Biochemist: The target is an Sm domain-containing protein from Saccharomycetales yeasts, and the binder is an antibody Fv.

Target sequence: MSEEIVEQPILPLEIIDKSVGNKVKVLMTSDKEFYGKLIGFDDYVNMVLEDVVEIDNEGTKSDPVKKMLLNGGHVAMIIPDVVA

Starting Fv: VH: EVQLQQSGAEVVRSGASVKLSCTASGFDITFYHMHWVKQRPEKGLEWIGWILGEGQTNYVPKFQGKATMTADTSSNTAYLQLSSLTSEDTAVYYCNAKSVVYNELEDYWGQGTLVTVSA VL: DIVMTQSQKFMSTSVGDRVSITCKASQNVGSKLAWYQQKPGQSPKLMIYSASKRYTGVPDRFTGSGSGTDFTLTISNMQSEDLADYFCQQTYGEYHTFGAGTKLELK

Backbone model:
């Protein structure tokens, strides 16, 4: 509570909105991870990603997929592009 | 060229069901909310709901049980089934595709399908 | 449900006029409001979305304004091809309701 010096909290949808046009990592409730460019989303956090790779639990990357719809009801976490 | 082509006019008996189709060309319906809109003369436009992908749906409560939206992404076709038809269901039904991207909205409409319910 | 009210069912106008069509929401919808044009025998056509953004191909004489509950579509320098029904629709709520429409007619 205290450090909420957060006089400017970022709402969940604002974080996603700031990521449009950028790479994100999305963790699904199934433990699948997807890394791709976020090009759109809706109020239910359904997301359209571009140039997407799936990353399994061993770190193995799939072949790329040009475009993918992720169901917002199955999203556990969205990680904005963090520099590797 | 972008197009939504809806199935032809239907005349159906009261109590029966009808299934309308809406086939897209020039874009992939997977990445669009596919909306359905009912229009009766003098009653304006009524929003029924949307389907995203092949199973995520949102319906106005009055259409729950009346309308069933489905989609087949392999044929790039969305469907609206209307059940237990009454004269209140006589209308033109439009499909409408809206992109999931707010900043670059794409908005496409089918030509409408007239459904006439006979006694 | 969010009720969208277009208080005027008909408006008489002339070519060259400035026309303002109003739409009132029963609760705050922010800027999630669209305007559609519909001519007889045709599908609705999106004119304005997000309250004030013109859709692709829409002439700049069409201007959307307002936020919250009170919205206006303004047509400056009205043209004969602008004679149509105009509907507002909110997309803020779970259910995307339309107004009843305003029909523009020639005087």
């Amino acid at each position: 509570m205290s450090e909420e010096i957060v006089e400017q909290p970022i709402l969940p949808l604002e974080i996603i909105d700031k990521s449009v046009g950028n790479k994100v990592k999305v963790l699904m409730t199934s433990d699948k991870e997807f890394y791709g460019k976020l090009i759109g989303f809706d109020d239910y956090v359904n997301m359209v990603l571009e140039d997407v790779v799936e990353i399994d639990n061993e770190g193995t990357k799939s072949d790329p997929v040009k475009k993918m719809l992720l169901n917002g009801g199955h999203v556990a976490m969205i990680i904005p592009d963090v520099v590797a | 060229e972008v197009q939504l082509q809806q199935s032809g006019a239907e005349v159906v008996r009261s109590g029966a069901s009808v299934k309308l189709s809406c086939t897209a060309s020039g874009f992939d319906i997977t990445f669009y909310h596919m909306h359905w809109v009912k229009q009766r003369p003098e009653k304006g436009l009524e929003w029924i709901g949307w389907i995203l992908g092949e199973g995520q749906t949102n319906y106005v409560p009055k259409f729950q049980g009346k309308a069933t939206m489905t989609a087949d992404t392999s044929s790039n076709t969305a469907y609206l089934q209307l059940s237990s038809l009454t004269s209140e269901d006589t209308a033109v039904y439009y499909c409408n595709a809206k992109s999931v991207v707010y900043n670059e909205l794409e908005d496409y409409w089918g030509q409408g399908t007239l459904v006439t319910v006979s006694a | 449900d969010i009720v969208m009210t277009q208080s005027q069912k008909f408006m008489s106008t002339s070519v060259g006029d400035r026309v303002s069509i109003t739409c009132k929401a029963s609760q705050n919808v922010g800027s999630k409001l669209a305007w559609y044009q519909q001519k007889p025998g045709q599908s609705p056509k999106l004119m304005i979305y997000s309250a004030s953004k013109r859709y692709t191909g829409v002439p700049d004489r069409f201007t959307g304004s307002g936020s919250g509950t009170d919205f206006t579509l303004t047509i400056s320098n009205m043209q004969s091809e602008d004679l149509a029904d105009y509907f507002c629709q909110q997309t803020y709520g779970e259910y995307h309701t339309f107004g009843a429409g305003t029909k523009l007619e020639l005087k």

Where is the site?

Structural biologist: It spans strands and loops, with a hydrophobic patch including F41, V48 and L69 beside acidic D42 and D43. Antibody residues carry HC or LC for heavy or light chain, numbered sequentially along each; unprefixed residues are the target's. All structures and binding effects here are computed, not measured.

Biochemist: What does HC H33Y/Q56N do to the starting design, our initial reference?

Structural biologist: HC H33 hydrogen-bonds to D42, and HC Q56 to N46. Predicted affinity decreases sharply. No reliable pose emerges, but a bulkier ring and a shorter amide could disturb both bonds.

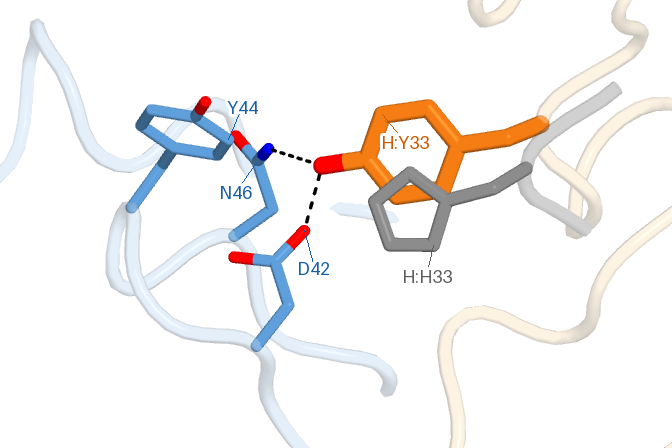
HC H33Y near target D42, Y44 and N46, with old side chains gray, new ones orange and target residues blue. Only one of the repeated predictions is pictured each time, with dashes for its possible hydrogen bonds; the text goes by what most predictions agree on, which may be fewer bonds.

Biochemist: And HC T30I/F31V/N58Y?

Structural biologist: HC T30 contacts L69, HC F31 lies against V48, K67, M68 and L69, and HC N58 grazes Y44. The predicted effect is strongly negative. The pose is uncertain, though valine plausibly covers too little of that patch.

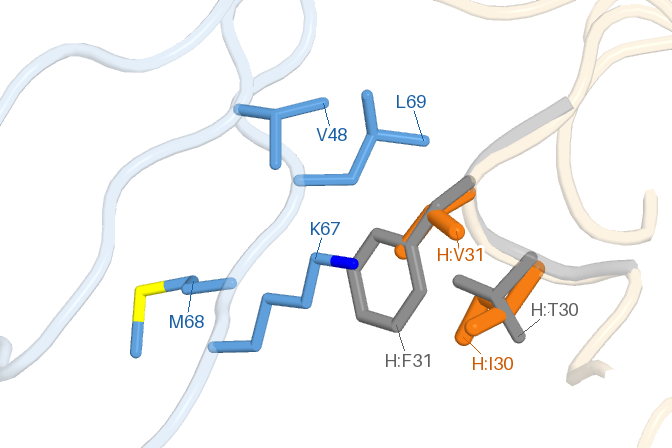
HC T30I/F31V overlaid on the reference pose, near target V48, K67, M68 and L69.

Biochemist: What about HC F31H/Y102R?

Structural biologist: HC F31 covers that same patch, while HC Y102 rests on F41. The pair is predicted to impair binding severely. The model finds no dependable placement; more polar side chains may suit these hydrophobic surfaces poorly.

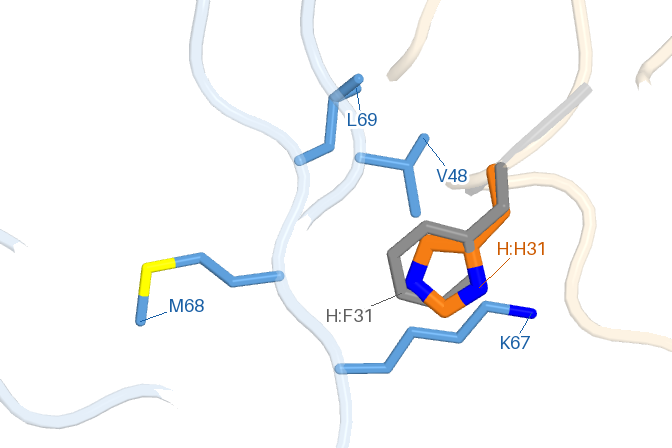
HC F31H overlaid on the reference pose, near target V48, K67, M68 and L69.

Biochemist: How does HC H33K/Y102E/N103Q fare?

Structural biologist: HC H33 bonds to D42, HC Y102 meets F41, and HC N103 has no steady partner. Predicted affinity increases, making this the reference. HC K33 forms a salt bridge with D42. HC E102 and HC Q103 both hydrogen-bond to the F41 backbone, the former through its own backbone, and HC V100 shifts its packing from F41 toward D42, N46 and L69. Together these probably outweigh placing HC E102 near the like-charged D43.

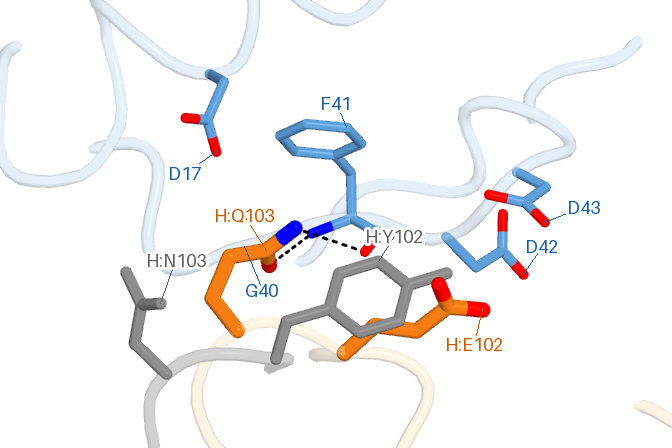
HC Y102E/N103Q near target F41, D42 and D43.

Biochemist: What happens with HC V100D/V101H?

Structural biologist: HC V100 shares a backbone hydrogen bond with D42 and contacts N46, V48 and L69; HC V101 touches I39, G40 and V48. Predicted affinity decreases steeply, with no trustworthy pose. Burying aspartate beside D42 would probably be costly.

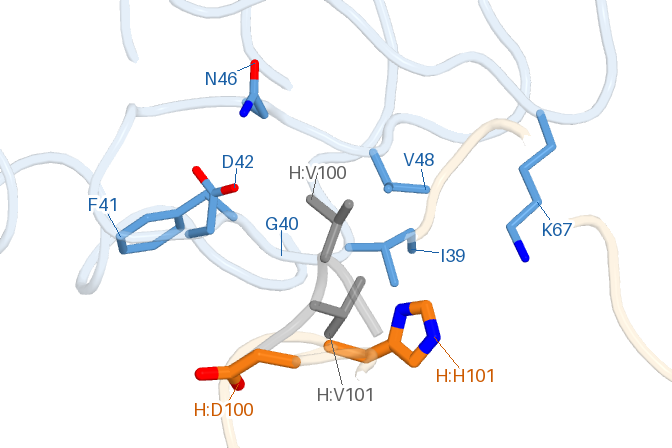
HC V100D/V101H overlaid on the reference pose, near target I39, D42 and V48.

Biochemist: And HC F31G/V101I?

Structural biologist: Both original residues touch V48, with HC F31 also reaching L69 and HC V101 reaching I39. The predicted effect is heavily negative. The pose is unresolved, but glycine presumably leaves the ring's space empty.

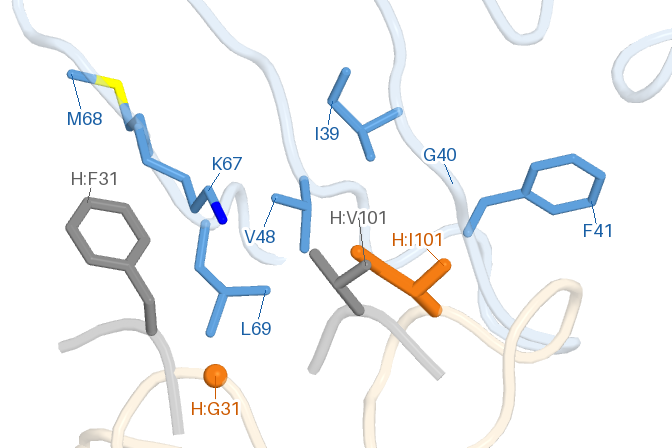
HC F31G/V101I near target I39, V48 and L69.

Biochemist: What of HC G53I with LC G93S?

Structural biologist: Neither glycine contacts the target consistently. This candidate is predicted to improve binding and becomes the reference. HC I53 brushes L69, while LC S93 has no steady partner. Extra hydrophobic coverage might help, but so light a contact explains little.

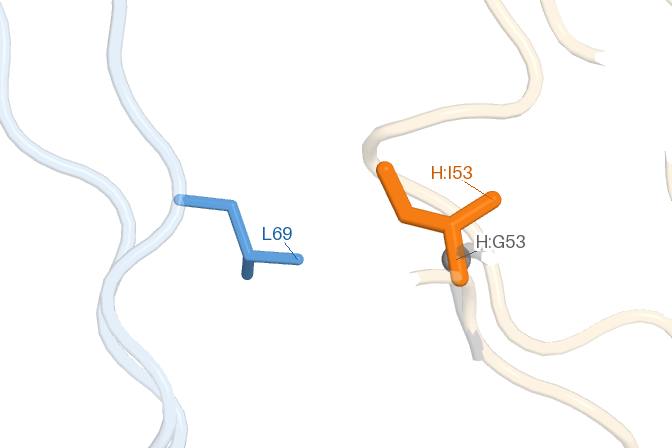
HC G53I near target L69.

Biochemist: How about HC L52I/E102F/Q103W?

Structural biologist: HC L52 lies against N46 and L69. HC E102 and HC Q103 bond to the F41 backbone, with the glutamine also touching V20. These mutations are predicted to impair binding greatly. No convincing pose results; two large rings may crowd the loop.

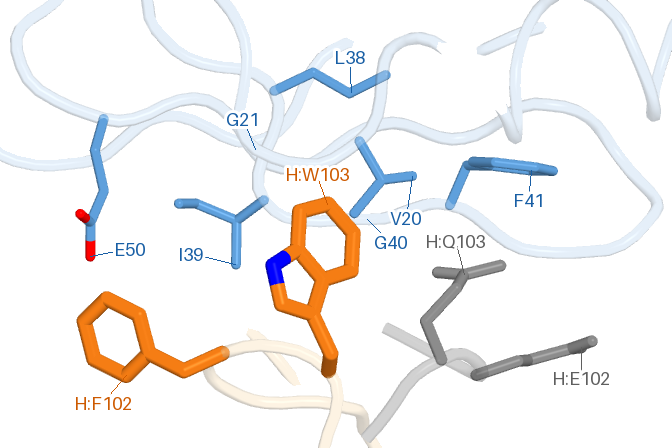
HC E102F/Q103W overlaid on the reference pose, near target V20, G40 and F41.

Biochemist: And HC F31K/V100T?

Structural biologist: Both original residues pack against V48 and L69. Predicted affinity decreases markedly. The placement is unreliable, though a charge and a hydroxyl seem poor partners for those aliphatic side chains.

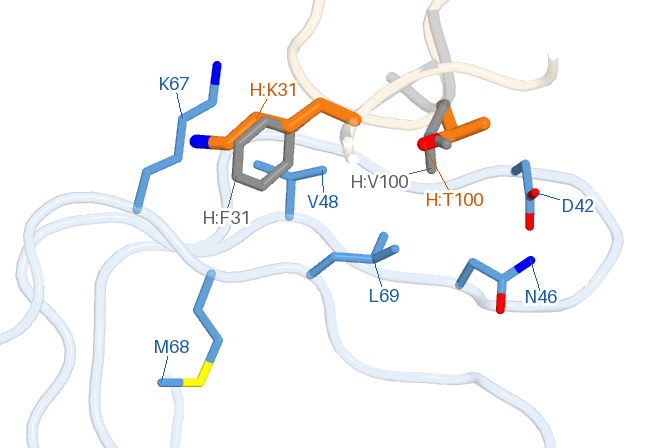
HC F31K/V100T overlaid on the reference pose, near target V48, K67 and L69.

Biochemist: What does HC T30S/F31Y/W50F do?

Structural biologist: HC T30 now only grazes L69, HC F31 covers its usual patch, and HC W50 leans on Y44. The predicted effect is strongly negative, without a credible pose. The added hydroxyl might fit badly, or the smaller ring might cover less of Y44.

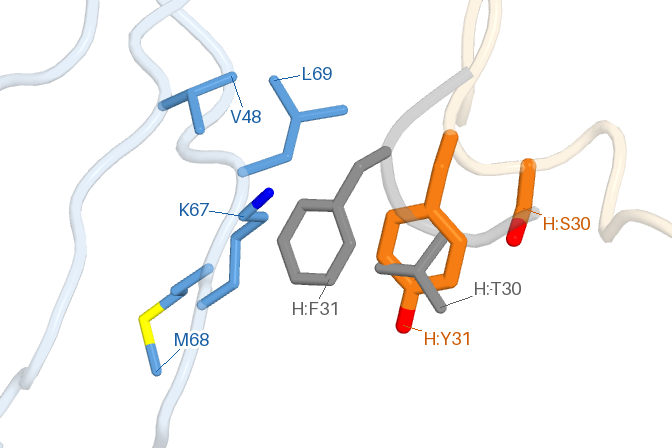
HC T30S/F31Y near target V48, K67, M68 and L69.

Biochemist: What about HC I53V/E102Q?

Structural biologist: HC I53 brushes L69; HC E102 bonds to F41 and contacts D42, close to D43. Predicted affinity decreases sharply. HC Q102 keeps the bond and removes the charge repulsion, but HC V53 loses L69 and HC Q103 loses V20. These small losses hardly explain so large a drop.

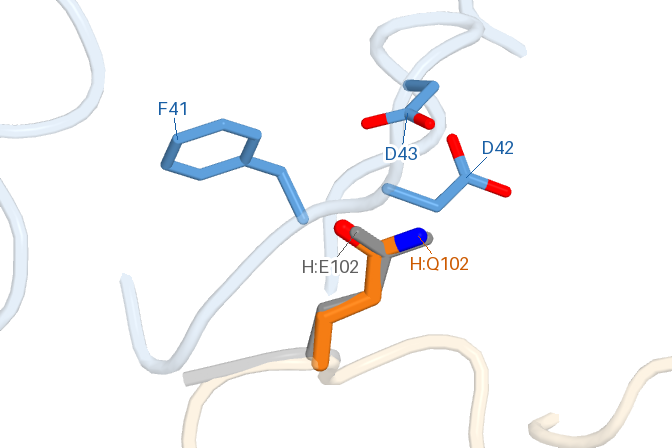
HC E102Q near target F41, D42 and D43.

Biochemist: And HC N58V with LC T91S?

Structural biologist: HC N58 skims Y44, and LC T91 has no steady target contact. The predicted effect is positive, so this becomes the reference. HC V58 still only skims Y44 and LC S91 gains no partner, leaving the improvement unexplained by contacts.

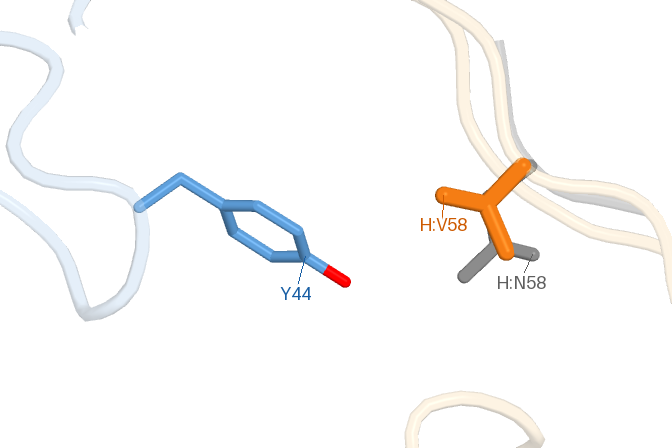
HC N58V near target Y44.

Biochemist: How does HC F31L/V100I/V101F turn out?

Structural biologist: The three original residues surround V48, and HC V100 bonds to the D42 backbone. The combination is predicted to impair binding severely. HC L31 misses V48, HC F101 keeps the valine's partners, and HC I100 gains F41 and M47 but loses its backbone bond. The HC E102 bond to F41 also goes. Added bulk probably displaces the loop, despite new contacts elsewhere with N71 and H74.

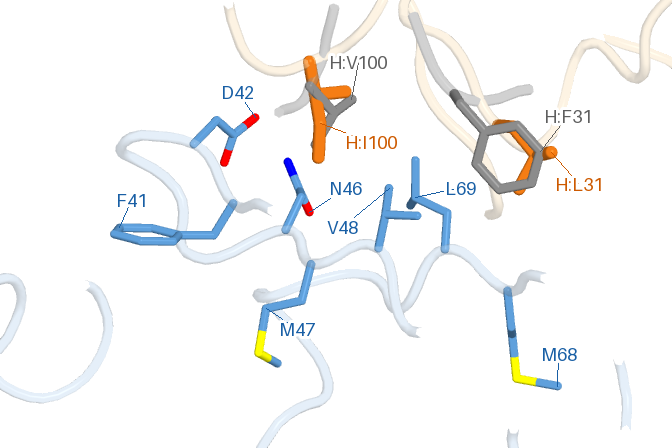
HC F31L/V100I near target F41, D42, V48 and L69.

Biochemist: What about HC K33T/L52I?

Structural biologist: HC K33 pairs with D42, while HC L52 contacts N46 and L69. Predicted affinity decreases greatly. HC I52 keeps both partners, but HC T33 hardly reaches D42, and HC Q56 loses its bond to N46. The missing salt bridge is a likely contributor.

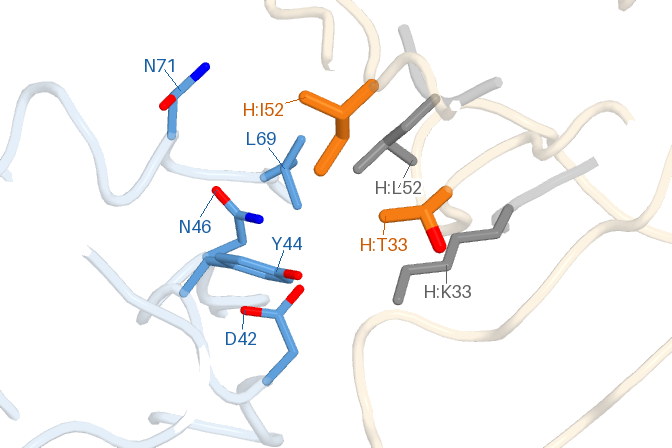
HC K33T/L52I near target D42, N46 and L69.

Biochemist: And HC K33Y/I53N with LC E94K?

Structural biologist: HC K33 supplies the salt bridge, HC I53 now rests on L69, and LC E94 grazes Y44. The predicted effect is negative. HC Y33 hydrogen-bonds to D42 and N46, HC N53 only brushes L69, and LC K94 has no steady contact. HC W50 loses Y44, and HC L52 and HC Q56 lose N46. The new bonds apparently cannot offset these losses and the missing charge pair.

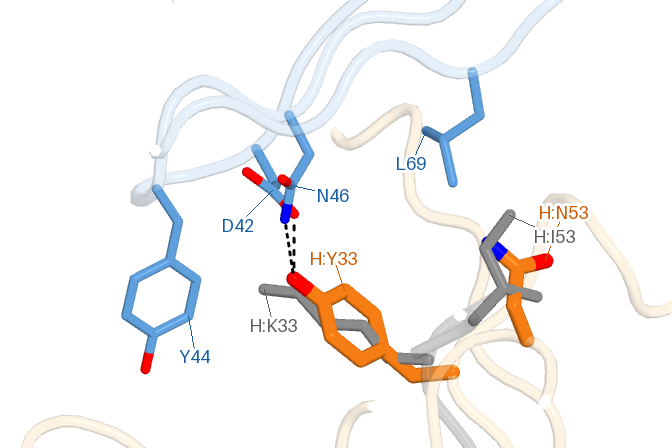
HC K33Y/I53N near target D42, Y44, N46 and L69.

Biochemist: Which design is best overall?

Structural biologist: The one carrying HC H33K/G53I/N58V/Y102E/N103Q and LC T91S/G93S. It is predicted to improve binding greatly over the start, with moderate confidence in its interface.

Final Fv: VH: EVQLQQSGAEVVRSGASVKLSCTASGFDITFYKMHWVKQRPEKGLEWIGWILIEGQTVYVPKFQGKATMTADTSSNTAYLQLSSLTSEDTAVYYCNAKSVVEQELEDYWGQGTLVTVSA VL: DIVMTQSQKFMSTSVGDRVSITCKASQNVGSKLAWYQQKPGQSPKLMIYSASKRYTGVPDRFTGSGSGTDFTLTISNMQSEDLADYFCQQSYSEYHTFGAGTKLELK

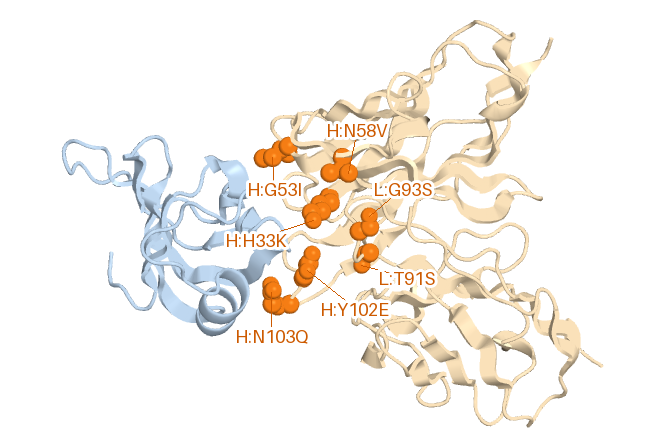
The final complex, with target pale blue, binder pale orange and side chains differing from the start as orange spheres.

Biochemist: What does this target want from a binder?

Structural biologist: The predictions favor hydrophobic coverage of I39, V48 and L69: phenylalanine at HC 31, compact valines at HC 100 and 101, leucine at HC 52 and isoleucine at HC 53. They favor lysines at HC 33 and LC 32, pairing with D42 and D43 respectively. Tryptophan at HC 50 covers Y44, glutamine at HC 56 bonds to N46 and N71, and glutamate and glutamine at HC 102 and 103 hold the F41 backbone.

They disfavor replacing HC F31, giving up HC K33, adding polarity or bulk at HC 100, and placing large rings at both HC 102 and 103. Since every candidate combines mutations, each single-position preference remains an inference.